Scientist: We have a nanobody against a short-chain dehydrogenase/reductase (SDR) from Burkholderiaceae.

Target: MSNLEGKVAVVTGGTGGIGKGVALQLAAAGATVVISGRSVAKADAVLAELRQSGATADFIAGDVRSKDDMTALAEETASRYGGIDIVVANAGGNDDEARSPQVRGPFVEIDLARVAAVVAENTSAKLLPVQAALPFMRPRGGGSVIFLTSEGGRVPTPGQTAVSTFAGGLIRASKVIARELARDRIRVNCVCVTVVRDSPSWEAVFGEASKVSEHHRKQYEKIVAGCPLGVAAPTDIGRVVAFLASDESAYLTGATLSPTGGLTIH

Starting nanobody: QLQLVESGGGLVQAGGSMRLSCAASRNIDDDSVGWHRQAPGKQRELVAFIYKKSTYYADSVKGRFTISRDNTKNTVYLQMNSLKVEDTAVYYCAAFEREEIRMYWGQGTQVTVSS

How does it sit?

Colleague: Its placement is uncertain, so no starting contact can be trusted. Every structure and binding effect here is computed, not measured. Residues are numbered sequentially along each chain, not by an antibody scheme.

Scientist: The first round is F49K, in the binder's CDR2. What happens?

Colleague: It is predicted to bind worse. An aromatic ring gives way to a flexible, charged chain, but without a reliable pose, contacts cannot explain the loss.

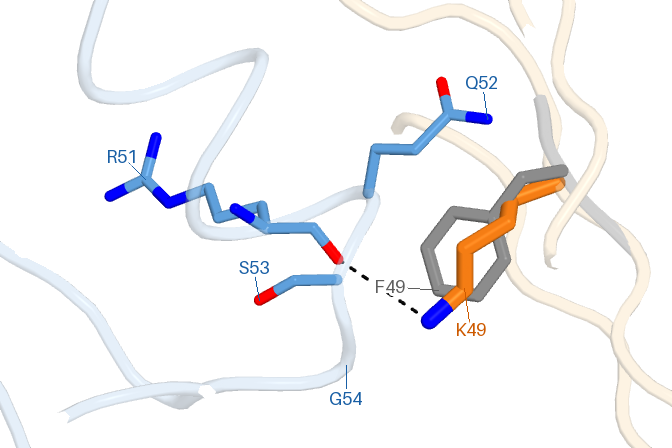
F49K, with the old side chain gray, the new one orange, and target R51, Q52, S53 and G54 blue. Throughout, dashed lines are the polar contacts of just the one model drawn; the description keeps to bonds found in a majority of the models.

Scientist: And F96R, in CDR3?

Colleague: Trading this ring for a positive charge is also computed to be unfavorable. The placement stays unresolved.

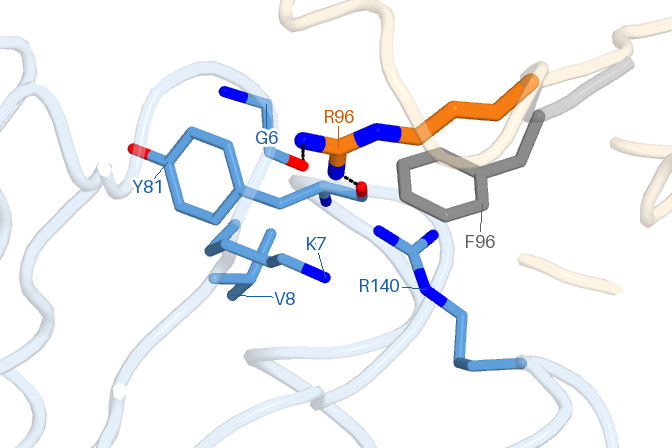
F96R near target K7, Y81 and R140, with the old binder laid onto the new pose.

Scientist: What about S32V, in CDR1, together with F49K?

Colleague: The pair is predicted to impair binding relative to the start, again with no dependable pose. F49K is unfavorable alone, so valine's share is unclear.

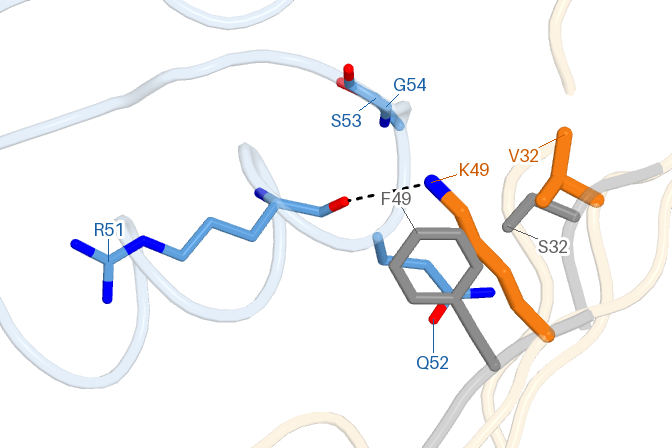
S32V and F49K with target R51, Q52, S53 and G54.

Scientist: Suppose G34P in CDR1 accompanies R98Y in CDR3?

Colleague: That variant is predicted to bind worse, and the start remains the incumbent. Proline might strain a backbone suited to glycine, but the pose is uncertain and neither mutation is isolated.

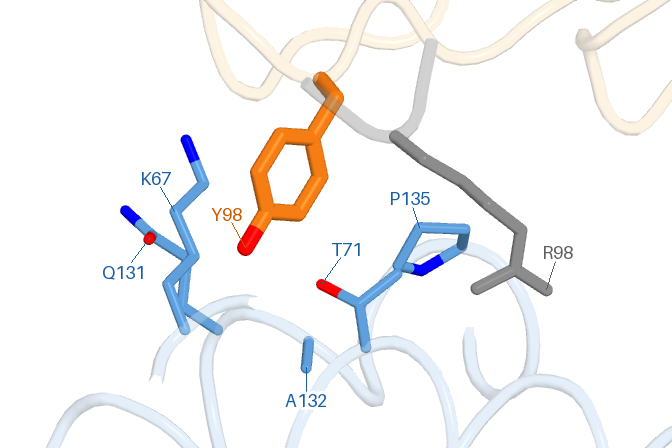
R98Y near target K67, T71 and Q131, with the old binder laid onto the new pose.

Scientist: How does S32V fare alone?

Colleague: It is computed to be unfavorable. Valine removes a hydroxyl and adds branching, though there is still no trustworthy interface to interpret.

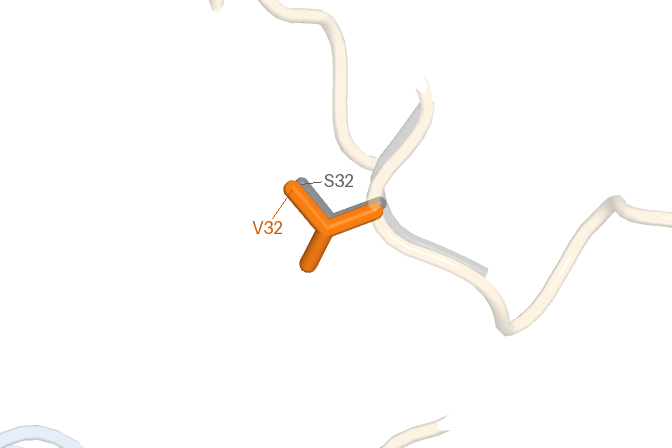
S32V, with the old binder laid onto the new pose and no target residue near enough to draw.

Scientist: Next come R98F and E100D, both in CDR3. What do they do?

Colleague: Neither old residue has an assignable partner. Together the mutations are predicted to improve binding, giving a new incumbent with a defined pose. F98 rests against target A28 and S53, while D100 forms a salt bridge with target R239. Those small helical side chains may accommodate a ring better than a charged arginine, and aspartate keeps the negative charge on a shorter reach. Either mutation could be responsible.

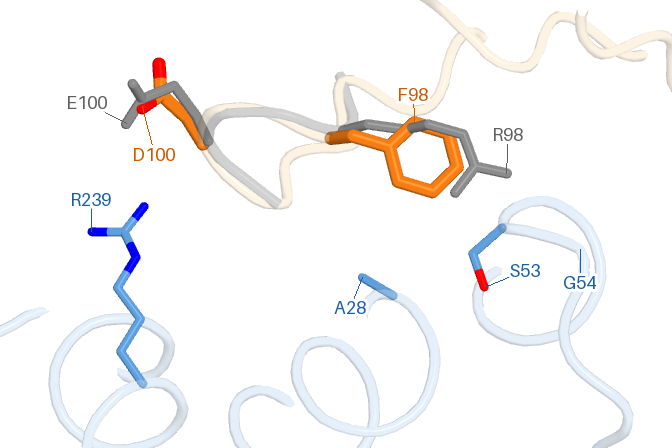
R98F and E100D with target A28, S53, G54 and R239.

Scientist: On that background, what about I101V?

Colleague: I101, in CDR3, lies against target L24, Q25 and T235. Trimming it by one carbon is predicted to be advantageous, and the mutation is kept. V101 retains L24 and Q25 but exchanges T235 for A28. Elsewhere, binder W105 gains contact with target E49, and binder F49 loses target G54. The smaller side chain may let the nanobody settle differently.

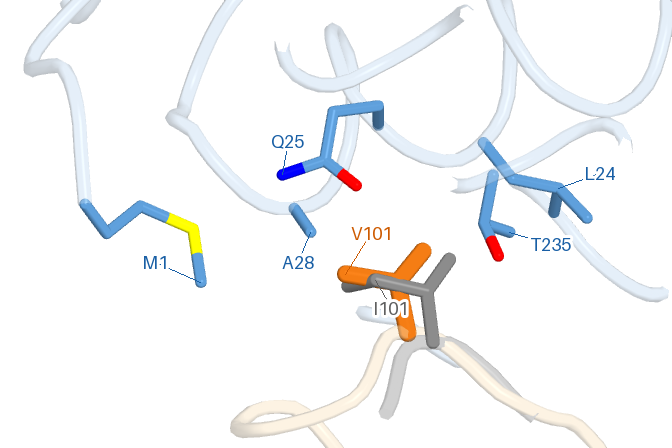
I101V with target M1, L24, Q25, A28 and T235.

Scientist: What does F96K do?

Colleague: In the incumbent, F96 covers target A28 and S53. Lysine is predicted to be severely damaging, and the pose becomes unreliable. A flexible cation probably cannot replace the ring's broad nonpolar face.

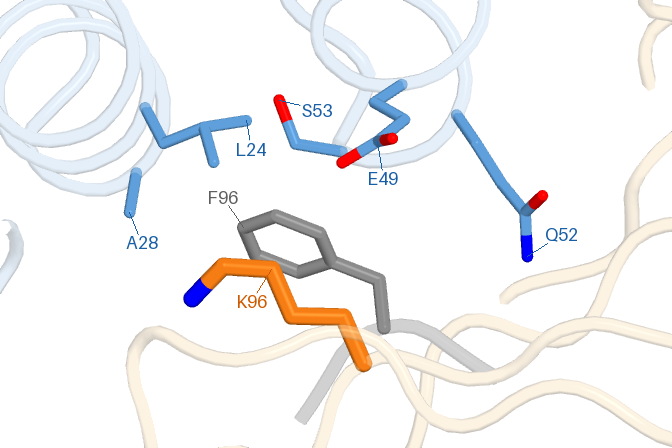
F96K laid onto the earlier pose, with target L24, A28, E49, Q52 and S53.

Scientist: And a neutral residue there, F96N?

Colleague: This replaces the same ring over A28 and S53, and is predicted to bind far worse. No clear placement survives. Since asparagine is uncharged, losing the ring is the likelier common cause across all three substitutions here.

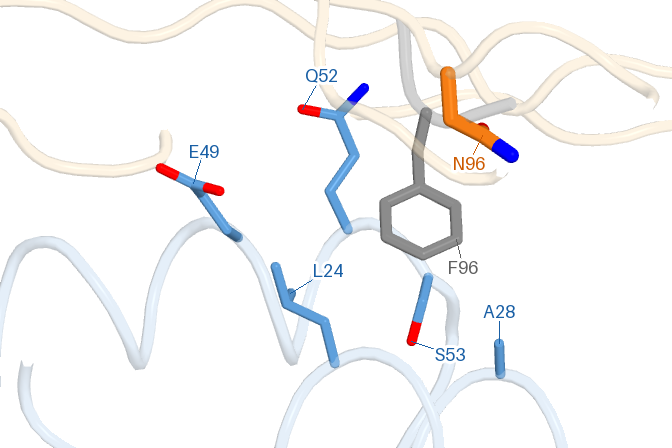
F96N laid onto the earlier pose, with target L24, A28, E49, Q52 and S53.

Scientist: How about G34A, in CDR1?

Colleague: G34 only grazes target Q52. Adding a methyl group is computed to be strongly unfavorable, leaving the pose uncertain. Perhaps there is no room for a side chain, or the backbone needs glycine's freedom. Both would fit the earlier proline variant.

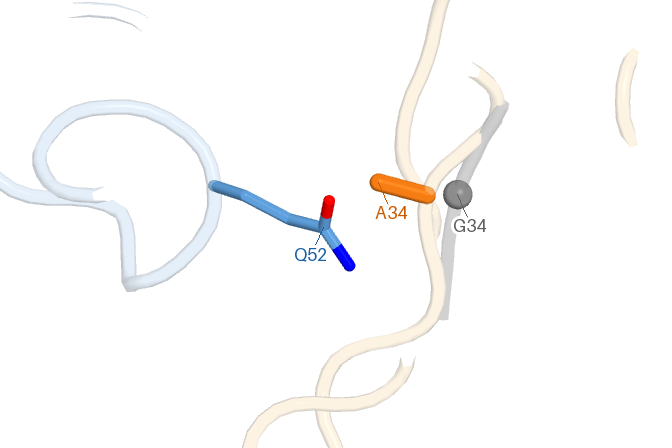
G34A laid onto the earlier pose, with target Q52.

Scientist: Back in CDR3, what happens with M103Y?

Colleague: M103 leans on target E49. Tyrosine is predicted to impair binding greatly, and no new contacts can be assigned. Methionine may bend into a space that a rigid ring cannot fit.

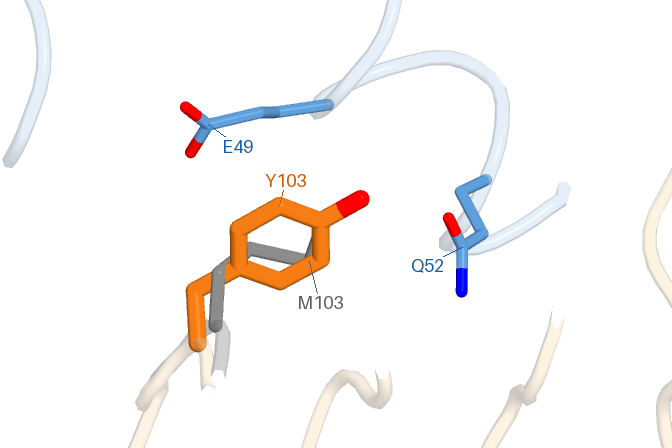
M103Y laid onto the earlier pose, with target E49 and Q52.

Scientist: And A95S with F98I, in the same loop?

Colleague: A95 brushes target Q52, while F98 sits on A28 and S53. The pair is predicted to be highly damaging, so the incumbent stands. The pose is no longer dependable. Isoleucine may cover the patch poorly, or serine's hydroxyl may be unwelcome; this round cannot separate them.

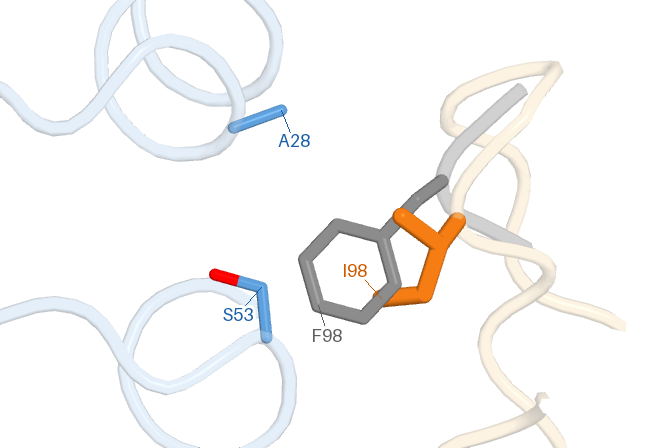
F98I with target A28 and S53.

Scientist: What about S54K, in the binder's CDR2?

Colleague: S54 has no lasting contact with the target. The lysine variant is predicted to bind better and becomes the incumbent. K54 finds no consistent partner either, so the contacts leave this gain unexplained.

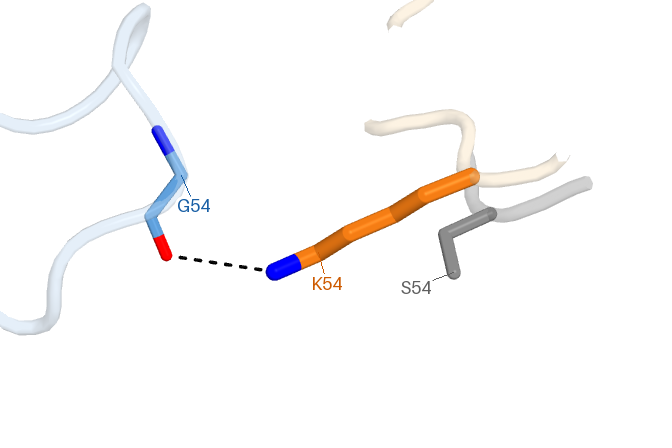
Binder S54K with target G54.

Scientist: Then Y51I in CDR2, with E97D in CDR3?

Colleague: Neither old residue engages the target steadily. The combination is computed to be favorable, and both mutations carry forward. I51 lightly touches target Q52, S53 and G54, D97 has no regular partner, and binder D100 loses its salt bridge to target R239. A smaller hydrophobic residue may suit this helix end, but the credit cannot be divided. The salt bridge appears dispensable here.

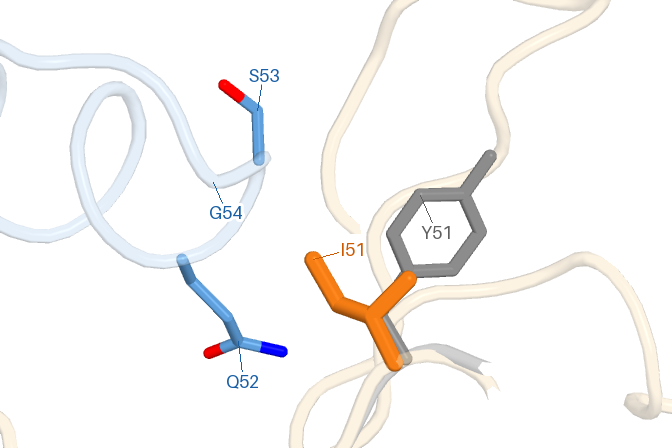
Y51I with target Q52, S53 and G54.

Scientist: What does S32V do in this incumbent?

Colleague: Here S32 nestles against target Q52, hydrogen-bonding through its own backbone and also to the backbone of Q52. Valine is predicted to bind far worse, with no reliable pose, and is dropped. Its branched, nonpolar side chain probably disrupts this close polar fit, consistent with its earlier results.

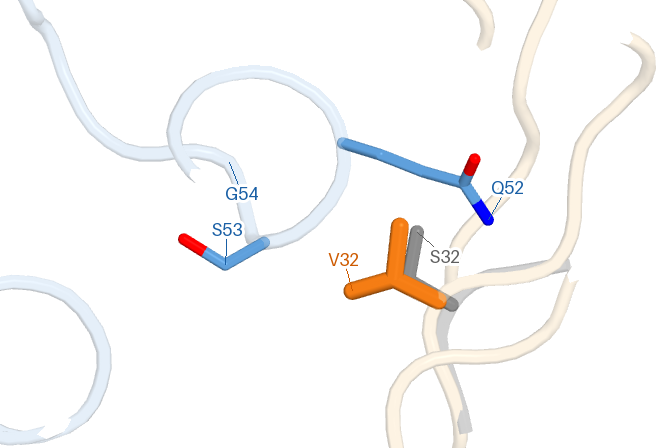
S32V laid onto the earlier pose, with target Q52, S53 and G54.

Scientist: Which design comes out best overall?

Colleague: The one carrying Y51I, S54K, E97D, R98F, E100D and I101V. It is predicted to bind far better than the start, with a confidently modelled interface.

Its sequence: QLQLVESGGGLVQAGGSMRLSCAASRNIDDDSVGWHRQAPGKQRELVAFIIKKKTYYADSVKGRFTISRDNTKNTVYLQMNSLKVEDTAVYYCAAFDFEDVRMYWGQGTQVTVSS

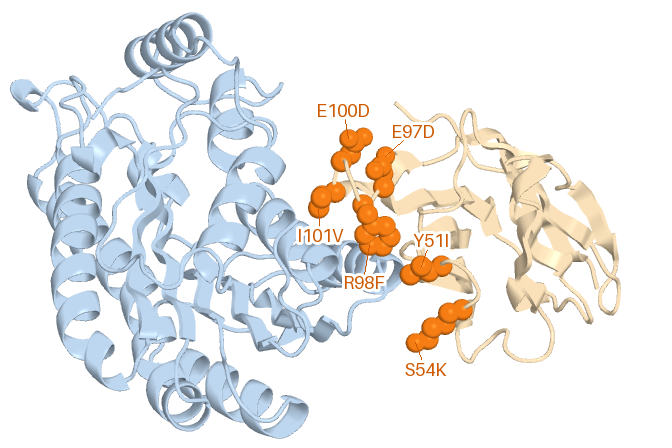
The whole final complex, with the target pale blue, the binder pale orange and side chains that differ from the start as orange spheres.

Scientist: So what does this target want from a binder?

Colleague: The predictions favor a close fit around target Q52. Binder S32, H36 and the backbone of A94 hydrogen-bond with that residue, while L46, F49 and M103 pack around it. Framework Q43 adds a hydrogen bond to the backbone of target A41.

They also favor nonpolar cover from CDR3: phenylalanines at 96 and 98 over target A28 and S53, and a compact valine at 101 against target L24 and Q25. The evidence for the ring is firmer at 96, since 98 only changes in pairs. Target R239 is met by the backbone of binder E99, with no salt bridge apparently required.

Elsewhere on the binder, they favor keeping a small polar serine at 32, glycine at 34 and flexible methionine at 103. They weigh against adding bulk at those sites, and against replacing F49 with lysine or F96 with a polar or charged residue.